Mutating a minibinder against an actinomycete alpha/beta hydrolase

The starting design was an 84-residue helical minibinder lying against an alpha/beta hydrolase from Actinomycetes. All structures and binding effects described here were computed, not measured.

Target: MATPGSRPQSVTQFNPIKPNLMGRCLMRFLAVHGGCHGAWAWDFVKPEMAKLGHEMVAVDLPGHGNRIDETATLESYRKAVVELMEPGDVLVGHSSGCVIAILAANEQPDLVSHLCLVAGILPVEGMPLAFERESADPGAGEDLHAENGAKLETYMRMTEGGEAFYFERPGAVAAFHNDCSEDLIDWVFPKLVPEPLAPLSVPVSVPNFWKQHDLSRSFIMGLRDTTCFPAMARLQAERLGVVPLEIDAGHSPWLSRPAEFARLLVAATKTKPVGPLVSTSLHATPEQTEAPAV

Starting binder: MKKKKKDKKAFNEFLFLLFLIFDAVSSNKKLREAVFSFFKKEPRIDKEALEDFVEELEEILEGDEKVEEKLEDLREVVEEYYEE

Predicted structure:
Amino acid sequence: MATPGSRPQSVTQFNPIKPNLMGRCLMRFLAVHGGCHGAWAWDFVKPEMAKLGHEMVAVDLPGHGNRIDETATLESYRKAVVELMEPGDVLVGHSSGCVIAILAANEQPDLVSHLCLVAGILPVEGMPLAFERESADPGAGEDLHAENGAKLETYMRMTEGGEAFYFERPGAVAAFHNDCSEDLIDWVFPKLVPEPLAPLSVPVSVPNFWKQHDLSRSFIMGLRDTTCFPAMARLQAERLGVVPLEIDAGHSPWLSRPAEFARLLVAATKTKPVGPLVSTSLHATPEQTEAPAV
Amino acid sequence: MKKKKKDKKAFNEFLFLLFLIFDAVSSNKKLREAVFSFFKKEPRIDKEALEDFVEELEEILEGDEKVEEKLEDLREVVEEYYEE
């Protein structure tokens, strides 16, 4: 029983997602890599998404992948994501790439049908990305964090010019690929590039994003993640207003468990937020929330 | 304030060392407050501001063996930043 004439037709009134062969809606996932990586990170996930009837497009941020010679800034990162966005996209961020996906969603919230953060970092309004790595419960996940920290000190290096950091192999494994086989590590390690420092020290401001309390969104956390360890991940998910989805993997489930991860990405698009977005750390002191002095 | 190529490299080294300190003791609430305060103030990043910040960190982290060497390195970077 149709009720015709409730609204006049517009140019964009009918833009359905094309069903796949199984009668499911085709979704377009726009994936944003984390530090030291590139669009190639998603190479094993893309065919798994296609088997599920969905498209994945992977971003190269400036200073990474095929864009290695381009200048990396927060602005150029945001622009690289925004220029590839299409109406109805599912944005996927991994690790520090979560912040870049959020910068894009802050600028173009109407293009985003769902935001999925993977092993991710939810920014604190006004803080640089590099300095919001808080343990919510120092006793929980301490073993995972301690393993990562020891490898960071030993194997994380600054480039000679001081413009970027990189990892020697044991550090990269500890930071990114702790649950991967030697064959997968041999595949991924030669592809890593130095991570530009300058974008990581710029305070992040996403005031429009914090207002999007109804934005469909999810958080996927790795139970063996040494970088976004479980206690930190649960705090991030709480600030995101969601119950996190869990995968028995480390920091890079797109590499270690691509088929399971692809299924989880699709499932994540059906979850709904259970609370509001929170722009400040749950453990912030009063000074961290103070208005600037006159 | 003039920014030289040497000053940019020194500041990047400062940030790198600060990150390593922050990562090692990130549960320290006074450290988080100090870092937040440093970035919330409009950054006229001069030697005096960096010296004051390092002094604050040294006080907060006094006796912490995990970061003692890195705090010394951090102070050296600040001193070198304006050596010339």

The binder's first helix made most of the interface, with F16 resting on target strand residues M156, R157, M158 and F165. Binder L15, L18, F22, V35 and F39 gathered around F131 in a target loop. Binder D23, R32 and K70 formed salt bridges with target R133, E134 and E153, respectively. This design was the first template, replaced only when a variant outranked it.

The first variant combined E13M, F16M and K40P and was predicted to impair binding severely. It could not be placed reliably on the target. Losing the F16 ring was a plausible cause, though the other mutations may have contributed.

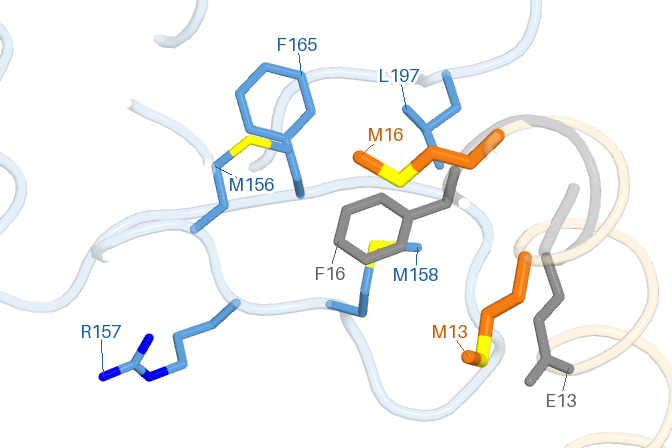
F16M and E13M near target M156, M158 and F165, with old side chains gray, new ones orange and target residues blue. These views use one predicted model apiece and draw its polar contacts as dashes; the text goes by what most predictions agree on, which may be fewer bonds.

F19M, F22W and F36Y together were predicted to improve binding, and became the template. Where F19 had touched target A130 and M156, M19 reached A130, F131, F165 and L200, suggesting that a flexible chain fitted this hydrophobic patch better. W22 and Y36 kept their predecessors' contacts with target F131 and M127.

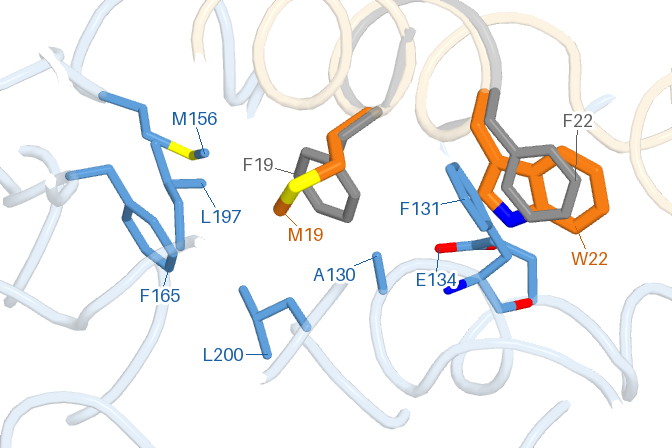
F19M and F22W among target A130, F131, F165 and L200.

For E13Q, F16R and K66Y, the predicted effect was strongly negative. Again no dependable pose emerged. Arginine would put a charge on the largely nonpolar surface that F16 had covered, but both variants that replaced F16 also replaced E13.

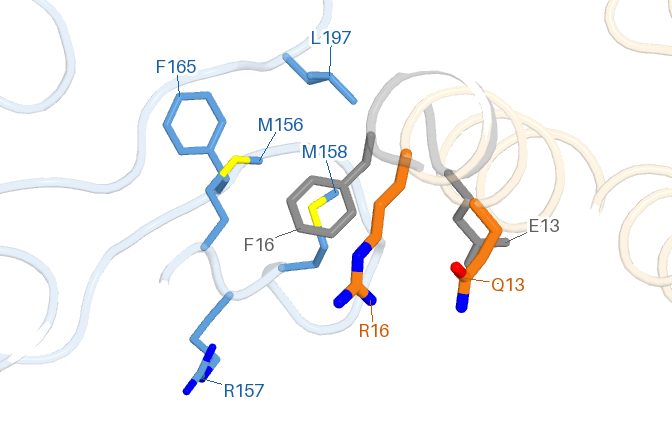
F16R and E13Q beside target M156, R157, M158 and F165.

V35P alone was predicted to be very damaging. Valine had sat against target F131, whereas proline only grazed F131 and M127. Lacking a backbone amide hydrogen, proline probably also disturbed the binder's second helix.

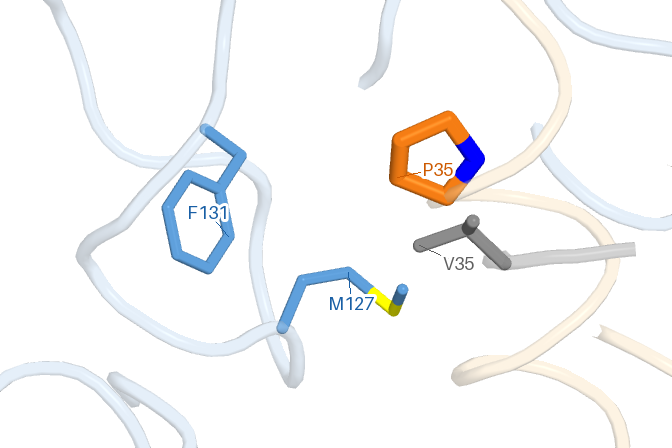
V35P beside target M127 and F131.

The combination of F11A, F39Y and K66P was predicted to impair binding greatly. In the template, F11 had met target S201, and F39 had covered target P128 and F131. Removing one ring and adding a hydroxyl to the other may have spoiled that packing, but the new pose was too uncertain to tell.

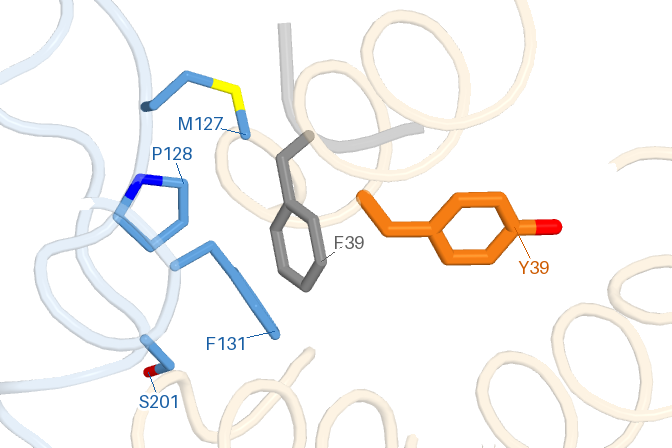
F39Y laid onto the earlier pose, near target M127, P128 and F131.

K9N, N12Q and D23T had a negative predicted effect. Q12 lost the hydrogen bond from N12 to the backbone of target G162, and T23 still touched target L152 but gave up the salt bridge to R133. The bridge from binder K70 to target E153 also disappeared, so the cost may have been spread over several polar contacts.

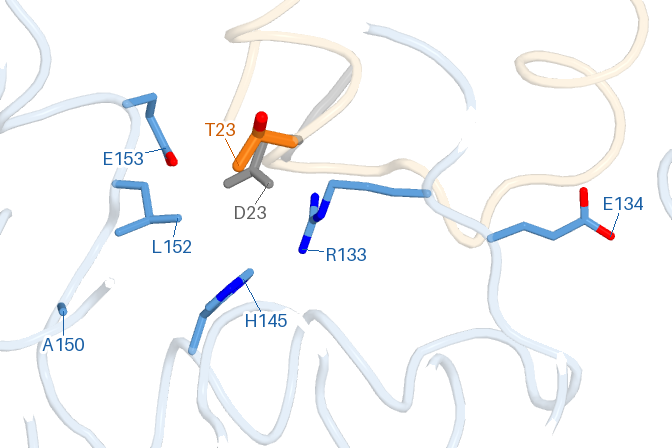
D23T near target R133, H145 and L152.

A variant with A24K, K29G and K40R was predicted to be damaging. K24 merely brushed target E142, R40 skimmed target G126 and M127, and position 29 stayed out of steady contact. Glycine may have loosened the second helix, and binder L15 lost its contact with target L197.

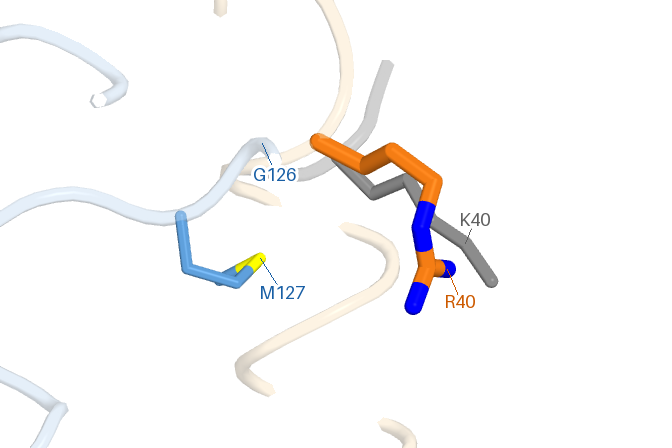
K40R beside target G126 and M127.

The single mutation K2S was predicted to be advantageous and was carried forward. Neither residue made steady contact with the target, so local chemistry did not explain the gain. The pose shifted, however: binder K9 met target G161, while W22 reached target M127 and hydrogen-bonded to the R133 backbone.

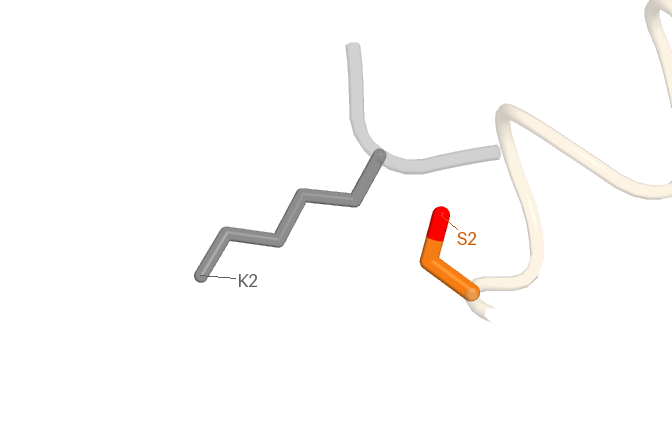
K2S, with the old binder laid onto the new pose and no target residue near enough to draw.

On this template, D23M was predicted to impair binding. Methionine lay against target L152 and M156, but the salt bridge to R133 was gone and the binder moved. Nonpolar contact apparently could not replace the carboxylate.

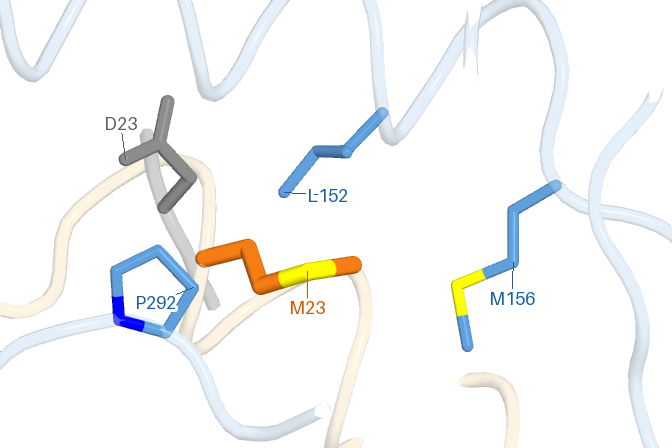
D23M near target L152 and M156, with the old binder laid onto the new pose.

The predicted effect of L15F, D23S and Y36V was negative. F15 added target A130 and L200 to the leucine's contacts, while V36 kept target M127 but lost G126. S23 could not form the bridge to target R133, a likely cost given the result for D23M.

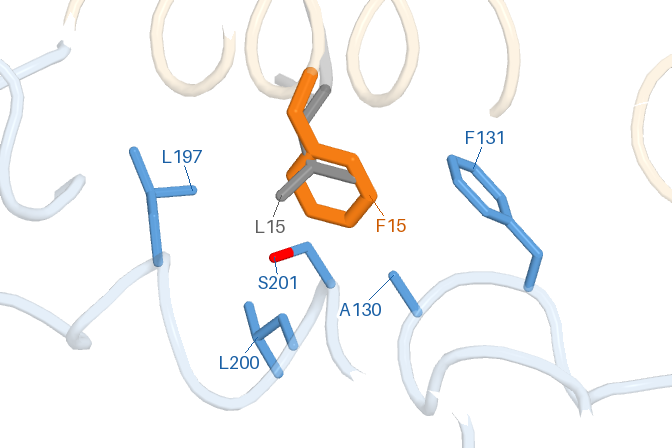
L15F among target A130, F131, L197, L200 and S201.

M19F and W22F, both reversions, were tried with E62K and predicted to be highly damaging. F19 touched target M156 in place of the methionine's broader patch, and F22 lacked the indole NH that could donate a hydrogen bond to the target R133 backbone. Position 62 stayed off the interface, so the reversions were the likelier cause.

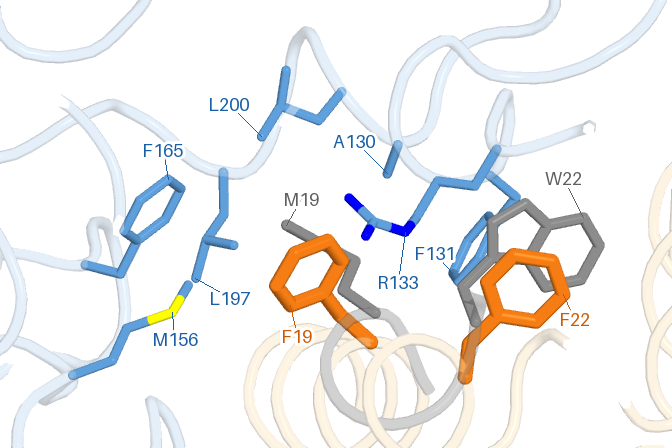
M19F and W22F near target F131, R133, M156 and F165.

E13N, L18M and E33D were predicted to impair binding. N13 still met target M158, M18 still met target F131, and position 33 remained peripheral. These contacts offered little explanation, although binder K9, W22 and S27 each lost some packing.

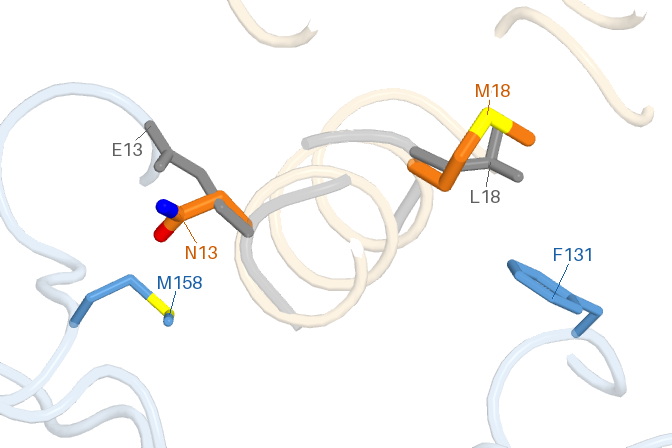
L18M and E13N beside target F131 and M158.

A24K, Y36N and E48K had a positive predicted effect and entered the template. Where alanine had hardly reached the target, K24 formed a salt bridge with E142. N36 retained contact with target M127, and position 48 stayed clear of the interface. The bridge plausibly helped, but A24K was never tested alone and had not formed it in the earlier, unfavorable combination.

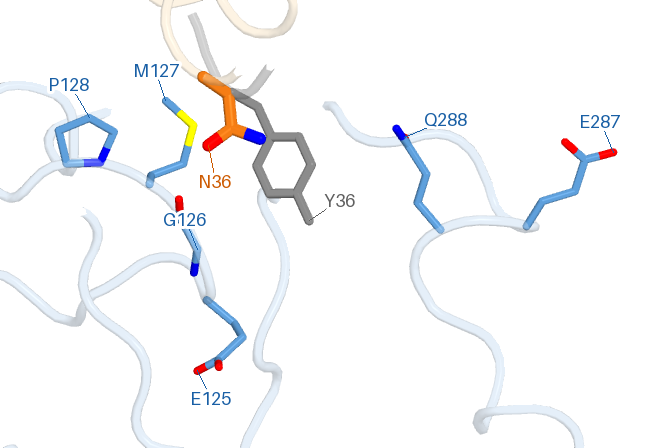
Y36N near target G126, M127 and P128.

K9R, L18V and K41Y together were predicted to be damaging. R9 kept the hydrogen bond to the target E160 backbone, V18 stayed on target F131, and Y41 gained a backbone hydrogen bond with target G126. Yet the pose shifted, separating binder F11, M19 and L20 from target S201, F165 and E153, respectively, which may have outweighed the gain.

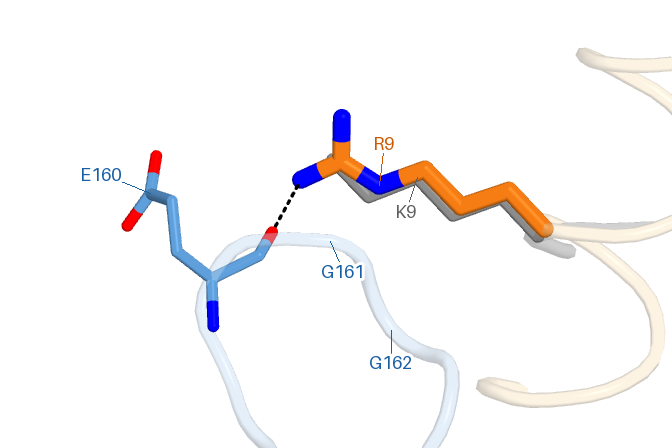
K9R beside target E160, G161 and G162.

The best design carried K2S, F19M, F22W, A24K, F36N and E48K. It had a confidently modelled interface and was predicted to bind far better than the start.

Final binder: MSKKKKDKKAFNEFLFLLMLIWDKVSSNKKLREAVNSFFKKEPRIDKKALEDFVEELEEILEGDEKVEEKLEDLREVVEEYYEE

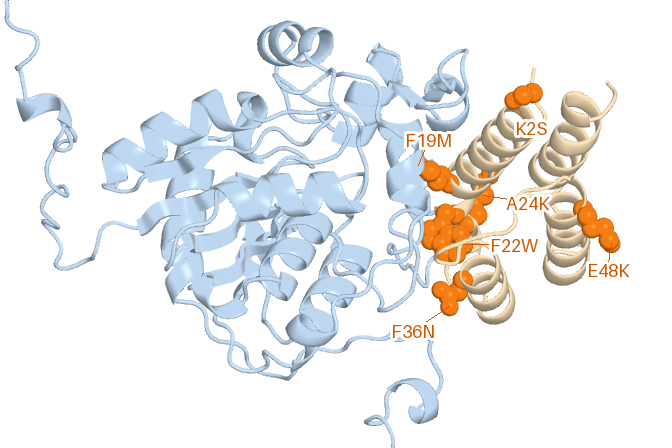
The final complex, with the target pale blue, the binder pale orange and side chains that differ from the start as orange spheres.

For this target, the predictions favor a hydrophobic binder face: L15, L18, V35 and F39 around target F131, and an aromatic F16 on the strand surface at target M158 and F165. They favor pairing a flexible methionine at 19 with a tryptophan at 22, which can both pack and donate a hydrogen bond. Position 36 need not be aromatic.

Around that face they favor polar partners: binder N12 for the target G162 backbone, and positive K24, R32 and K70 opposite target E142, E134 and E153. Aspartate was preferred at 23, although in the final model it bonded to the backbone of target G139 and G141 instead of bridging to R133. The predictions argue against proline within the second helix, against trading D23 for nonpolar contact and, less directly, against replacing F16.